# A helical minibinder against a streptococcal LXG toxin

The target is an LXG polymorphic toxin from Streptococcus, an effector of the type VII secretion system, and the chain used here may be just one domain of it. The site is a long, mostly helical surface with many hydrophobic side chains.

Target sequence: MGYKIKFDDITSLQISTQTTIGSWGESVSSLNTAMSGFINDPNLQGQAVTSIRTYLSEVHGTFLQTLINLMNDYSLVSCFIRMVIIT

The binder has 86 residues and lays two helices along this surface.

Starting binder: DLEEAIKTLDKIIEEAKELKEANEKSNKVMAKIEKIVEEEEDEDLEDAVEIVEDPQDDLKEDFEDIDEFIELIKLMKEEIEEMEEE

Predicted complex (target, then binder):
Amino acid sequence: MGYKIKFDDITSLQISTQTTIGSWGESVSSLNTAMSGFINDPNLQGQAVTSIRTYLSEVHGTFLQTLINLMNDYSLVSCFIRMVIIT
Amino acid sequence: DLEEAIKTLDKIIEEAKELKEANEKSNKVMAKIEKIVEEEEDEDLEDAVEIVEDPQDDLKEDFEDIDEFIELIKLMKEEIEEMEEE
């Protein structure tokens, strides 16, 4: 009874948080690709472009490594919980 | 084991807070870029920047639920802590 109810609650929380992480992953990937595209586009030229590239370079990649770390840690938690379930 | 799960959930909370801070910085950067675009009155530049603005707006919307995500992780941690006390 107690373990069954707790696993049901944990599973519901995992589904909700996993869905959120998936949505974040898609959005961060799209943003990072768009920033990289602007930064590396050889057809964009000028002083304004150089300034924008400088600003974008300040934030380019900031989300990606942190999100990857979060996704890895989330996978570890799922693994630890699964180990408890099967023992 | 349950102790490692608790420790890792704490890491996830910290990482979510880092994402929130990164989003705030990115929004400030986009505001500065928008001012540059307005001053240039260059349609091609405006179109190129819009390609970056669109996914940033999507991310801003997605990150509106970061505090809720943190709360859900804290609830998961509490459930696991109760299992460890048995």

All structures and changes in binding described here come from computation, not measurement. Each design is compared with the parent sequence, meaning the best one so far, and its mutations are carried forward only if it improves on that parent.

## Aliphatic and polar contacts along both helices

The first design is Glu4Val/Gln56Phe. Binder Glu4, in helix 1, rests on target Phe80, and binder Gln56, in helix 2, on target Leu31. Modelled in complex with the target, the variant seems no different as a binder. The new ring keeps Leu31 and adds target Phe63, while Val4 has no steady partner. A gain and a loss may cancel, or neither may matter.

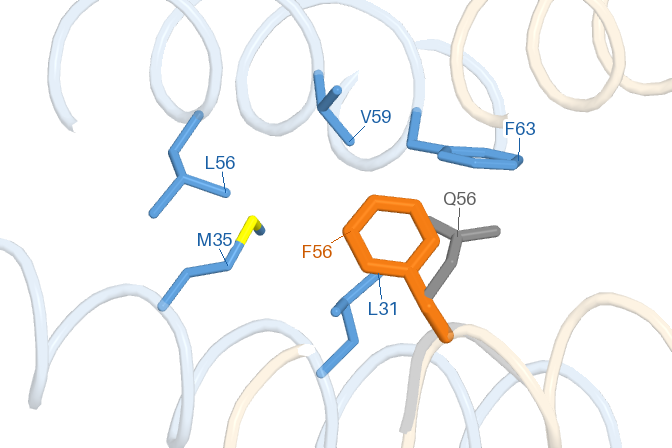
Gln56Phe with the old side chain in gray, the new one in orange, and target residues, including Leu31 and Phe63, in blue. In every panel, a dashed line is a polar contact in that particular model; only those that persist from model to model count as bonds in the text.

Leu72Tyr replaces a helix 2 leucine lying against target Leu13 and Thr17. Predicted affinity shows no departure from the parent sequence. Tyrosine keeps both partners and reaches target Ser16, so there appears to be room for a ring but little reward.

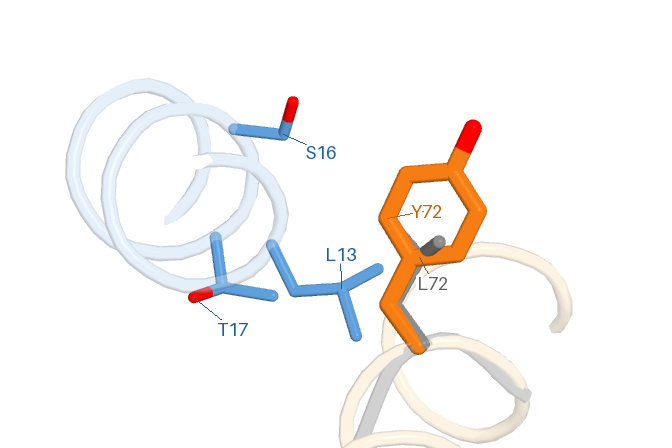
Leu72Tyr beside target Leu13, Ser16 and Thr17.

Glu15Leu/Asp62Ser removes two binder carboxylates. Glu15 touches target Asn69 and Leu70, near the like charge of target Asp73, while Asp62 hydrogen-bonds to target Ser23 and Ser27 and makes a backbone hydrogen bond with target Trp24. The variant is predicted to bind about as tightly as its parent. Leu15 sheds the repulsion and adds target Thr66, but Ser62 loses the Ser27 bond, possibly offsetting any benefit.

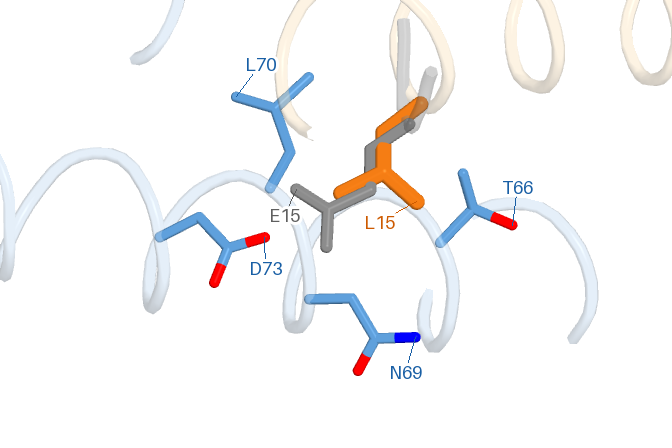
Glu15Leu with target Thr66, Asn69, Leu70 and Asp73.

Leu2Phe/Glu15Pro changes the same glutamate along with binder Leu2, which meets target Val84. Following these mutations, the binder is expected to hold the target more weakly. Phe2 still meets Val84, but Pro15 keeps only target Leu70, and binder Phe69 loses its own contact with that leucine. Proline lacks the amide hydrogen a helix needs and is the likelier culprit, though it is not tested alone.

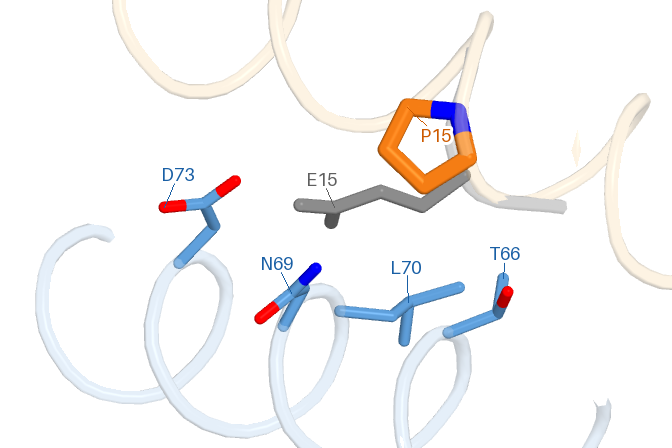
Glu15Pro with target Thr66, Asn69, Leu70 and Asp73.

In Leu59Ile/Glu86Arg, the original leucine sits against target Ser27, Val28 and Phe63, and the terminal glutamate only grazes target Tyr3 and Lys6. In the modelled complex, binding seems unchanged. Ile59 keeps all three partners and adds target Leu31, while Arg86 brushes Tyr3. Either aliphatic shape apparently serves at position 59.

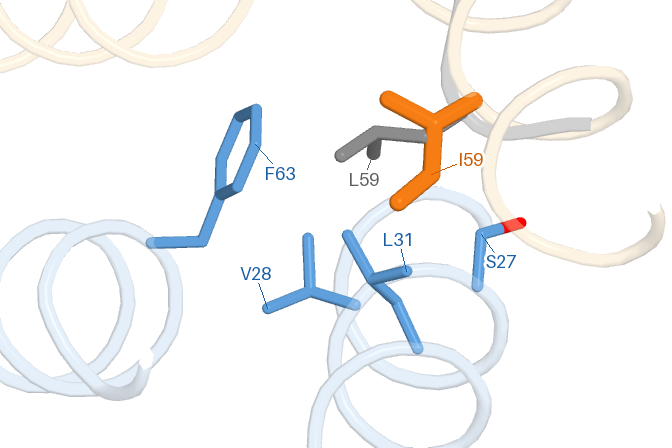
Leu59Ile among target Ser27, Val28, Leu31 and Phe63.

Ile51Asn puts an amide where the binder only skims target Ala34. Computed affinity stays level with the parent sequence. Asparagine is just as peripheral, which probably explains why the switch in polarity matters so little.

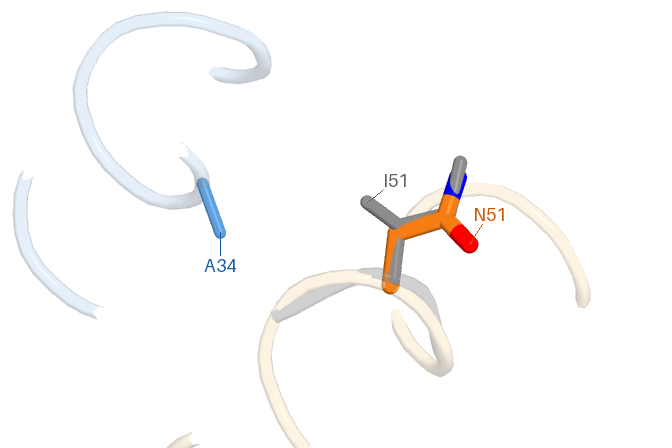
Ile51Asn near target Ala34.

## The middle of helix 1

Ser26Glu lengthens a small binder side chain that touches target Phe63. This variant is predicted to bind more tightly, and it becomes the parent sequence. Glutamate keeps that contact, lies against target Val59 and His60, and hydrogen-bonds to the histidine. Farther away, binder Ile73 gains target Tyr74 and binder Met76 gains target Ile81. The likely advantage is reach: the methylenes cover nonpolar surface while the carboxylate finds a polar partner too distant for serine.

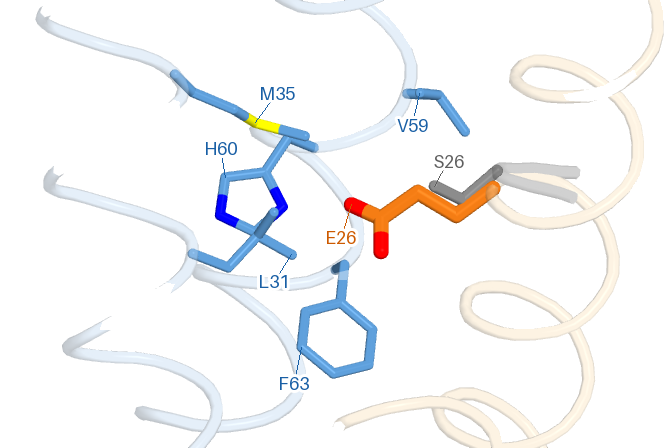
Ser26Glu with target Val59, His60 and Phe63.

Glu15Asp/Leu19Ala shortens both the binder's acid beside target Asn69, Leu70 and Asp73 and a leucine nestled among target Trp24, Phe63, Thr66 and Leu67. After both changes, binding is expected to be as strong as before. Asp15 remains near the like charge, and Ala19 retains only Thr66. New contacts elsewhere, including binder Ala22 with target Thr62, might compensate, but the contacts do not really explain this tolerance.

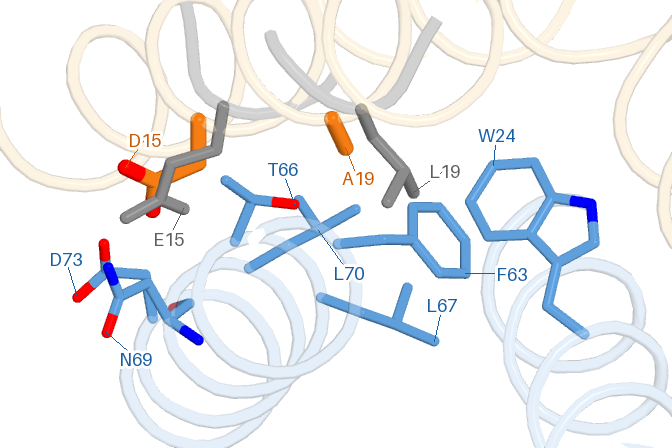
Glu15Asp/Leu19Ala with target Trp24, Phe63, Thr66, Leu67, Asn69, Leu70 and Asp73.

Glu26Phe puts a ring in place of the glutamate bonded to target His60. Modelled with the target, this seems a weaker binder. Phenylalanine touches target Leu31, Met35, Val59 and Phe63 but leaves His60. Binder Asn23 also loses target Phe63, and binder Met76 loses target Ile81. Extra hydrophobic contact apparently cannot replace the histidine interaction.

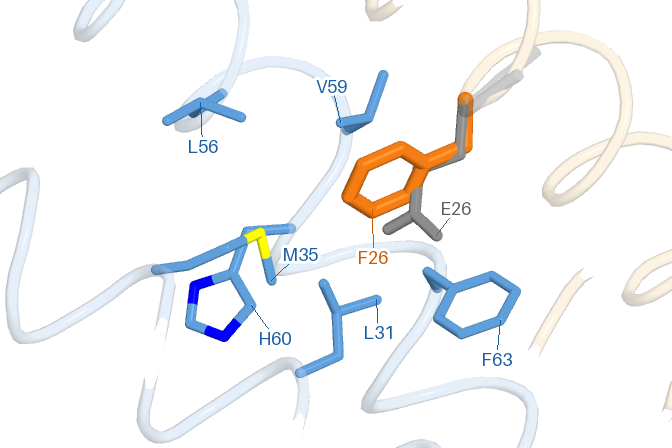
Glu26Phe with target Leu31, Met35, Val59, His60 and Phe63.

## The two ends of the interface

Met76Ile/Glu86Lys alters a methionine spanning target Leu13, Gln14 and Ile81, together with the binder's loosely engaged last residue. Predicted affinity matches that of the parent sequence. Ile76 reaches only Leu13, Lys86 has no stable contact, and binder Asp62 and Asp65 lose their hydrogen bonds to target Trp24. Methionine's longer reach seems dispensable in this pairing.

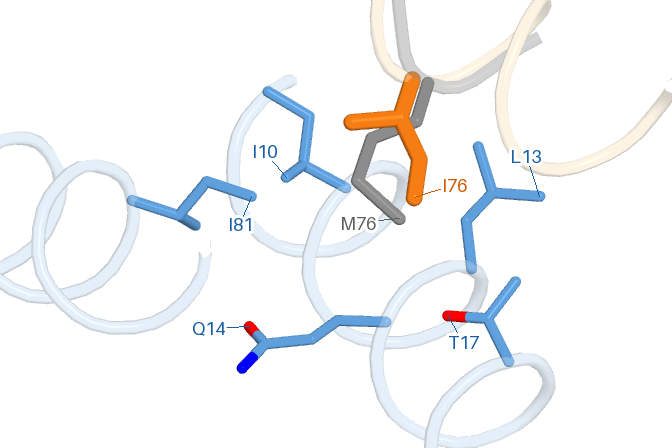
Met76Ile with target Leu13, Gln14 and Ile81.

Glu4Ile/Leu45Ser changes opposite ends of the binder, where Glu4 touches target Phe80 and Leu45 sits against target Phe38 and Ile52. The variant is computed to bind less tightly than its parent. Ile4 makes no lasting contact and Ser45 merely grazes target Ala48. Binder Ile33 also loses target Leu56, and binder Ile36 loses target Ile52 and Tyr55. Removing the leucine probably loosens this hydrophobic cluster, although the two mutations are not separated.

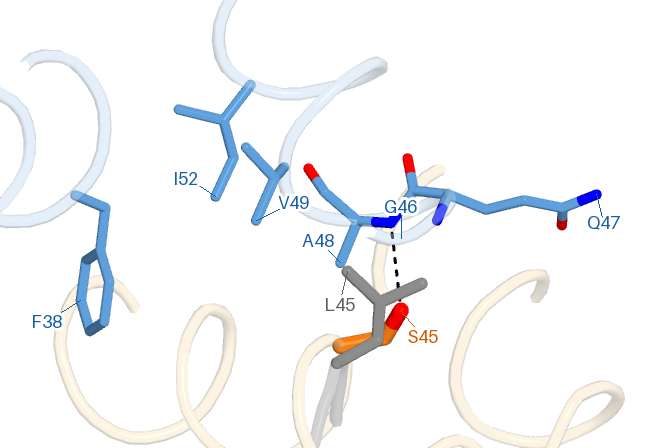
Leu45Ser with target Phe38, Ala48 and Ile52.

## Around target Trp24 and Phe63

In Phe63Ile/Glu86Ser, the binder's own Phe63 starts against target Trp24 and Phe63, and its Glu86 is at the fringe. Following the mutations, predicted binding is as strong as before. Ile63 keeps both aromatic partners, and Ser86 hydrogen-bonds to target Tyr3. Binder position 63 seems not to require a ring.

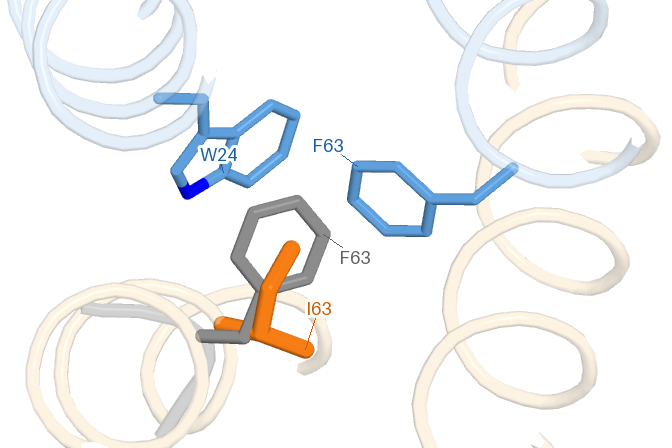
Binder Phe63Ile against target Trp24 and Phe63.

Glu18Asp trims a helix 1 side chain in only glancing contact with target Thr66. The modelled variant appears to bind no differently. Aspartate keeps both the charge and the marginal contact, so the target presumably sees little change.

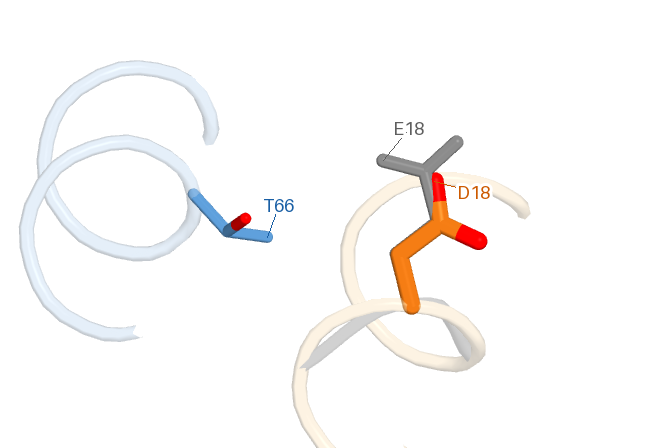
Glu18Asp near target Thr66.

Glu26Ile swaps the glutamate lying on target Val59, His60 and Phe63 for a branched hydrophobe. Predicted affinity declines from that of the parent sequence. Like phenylalanine, isoleucine picks up target Leu31 and Met35 and gives up His60. Contacts shift elsewhere too, but the shared loss supports the idea that the hydrogen bond is what distinguishes glutamate.

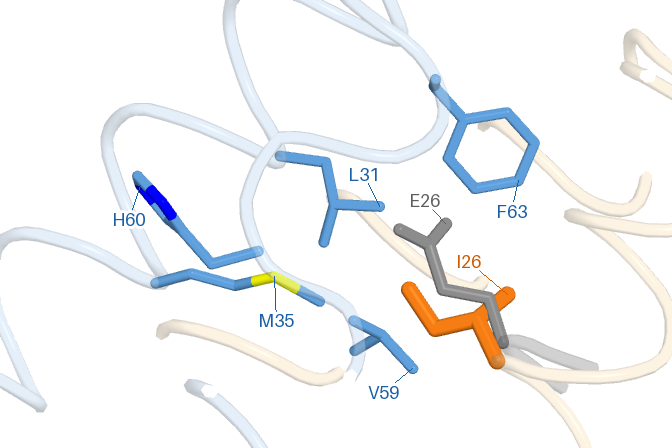
Glu26Ile with target Leu31, Met35, Val59, His60 and Phe63.

Phe69Leu shrinks a helix 2 residue surrounded by target Thr17, Thr20, Ile21, Trp24 and Leu70. This variant is expected to bind less tightly than its parent. Leucine no longer reaches Ile21 or Leu70, binder Asp62 and Asp65 lose their bonds to target Trp24, and binder Leu72 leaves target Leu13. Those secondary losses also occur in Met76Ile/Glu86Lys without penalty, so the underfilled pocket is the more likely cause.

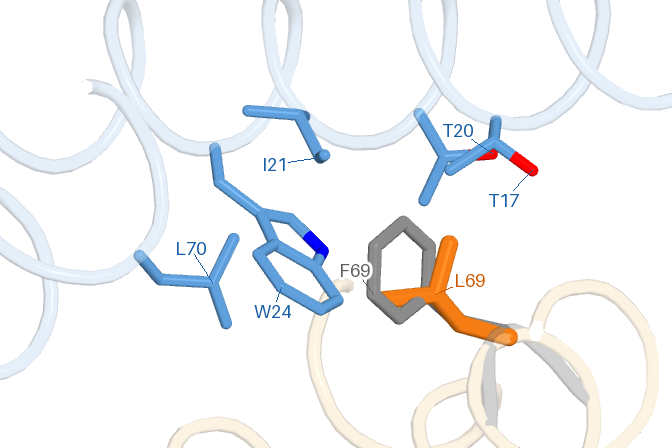
Phe69Leu among target Thr17, Thr20, Ile21, Trp24 and Leu70.

## Along the target's terminal stretches

Ile51Leu/Glu79Asp makes two conservative changes. Binder Ile51 skims target Ala34, and binder Glu79 touches target Ile10 near the like charge of target Asp9. With both mutations, computed binding is as strong as before. Both positions keep these relationships, so shortening the acid apparently does nothing to relieve the repulsion.

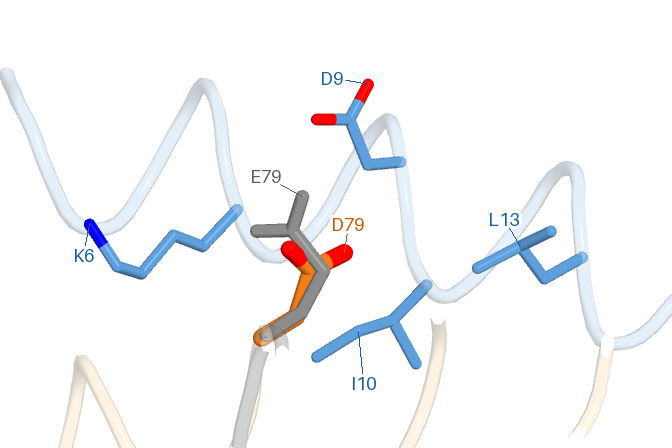
Glu79Asp with target Lys6, Asp9, Ile10 and Leu13.

Ala5Ile/Glu15Thr replaces an alanine touching only target Phe80 and the glutamate against target Asn69, Leu70 and Asp73. Modelled in the complex, the variant seems a stronger binder, and both mutations are kept. Ile5 spans target Val77, Phe80 and Ile81, while Thr15 retains Asn69 and Leu70 without placing a charge beside Asp73. Binder Ile80 shifts from target Ile81 to target Ile10. Fuller hydrophobic packing and reduced repulsion are both plausible reasons, and neither mutation can take the credit alone.

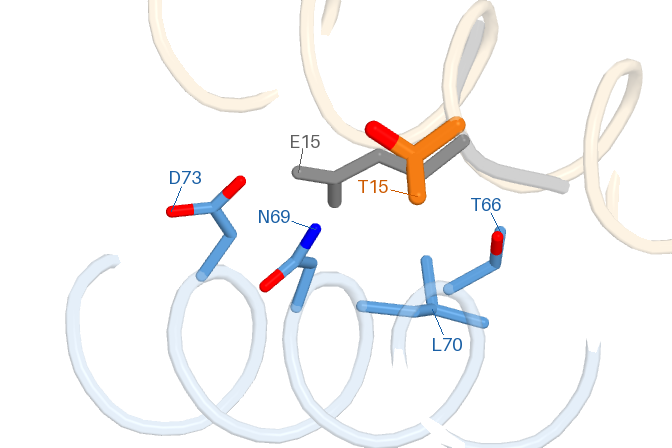
Glu15Thr with target Thr66, Asn69, Leu70 and Asp73.

## The interface as a whole

The best design is Ala5Ile/Glu15Thr/Ser26Glu. It is predicted to bind far better than the starting binder, and its interface is modelled with confidence.

Final binder: DLEEIIKTLDKIIETAKELKEANEKENKVMAKIEKIVEEEEDEDLEDAVEIVEDPQDDLKEDFEDIDEFIELIKLMKEEIEEMEEE

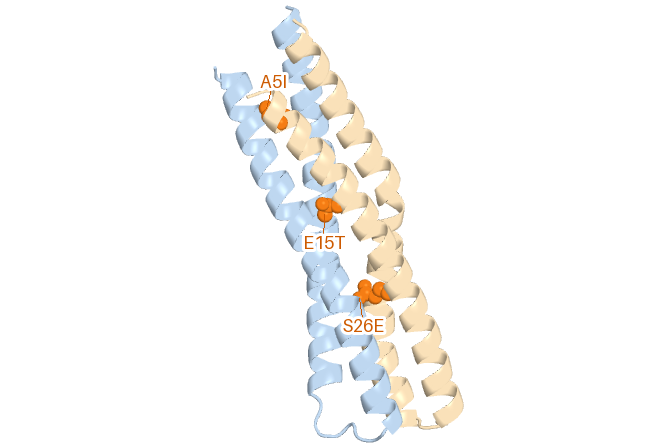
The final complex, with the target in pale blue, the binder in pale orange, and the Ala5Ile/Glu15Thr/Ser26Glu side chains as orange spheres.

Against this target, the predictions favor a long hydrophobic face with a well-placed polar contact. At the binder's position 26 they prefer glutamate, which can hydrogen-bond to target His60, and at 69 a phenylalanine large enough to reach target Ile21 and Leu70. Paired mutations also point, less firmly, to leucine at 45 against target Phe38 and Ile52, and to isoleucine at 5 on target Val77, Phe80 and Ile81 combined with uncharged threonine at 15.

Binder positions 18, 51 and 86 are peripheral, and 59, 63 and 72 accept the alternative bulky side chains tried. The predictions argue against hydrophobic replacements at 26, even when they touch more of the target, and against shrinking the side chain at 69. A small polar residue at 45 and a proline within helix 1 are probably best avoided too.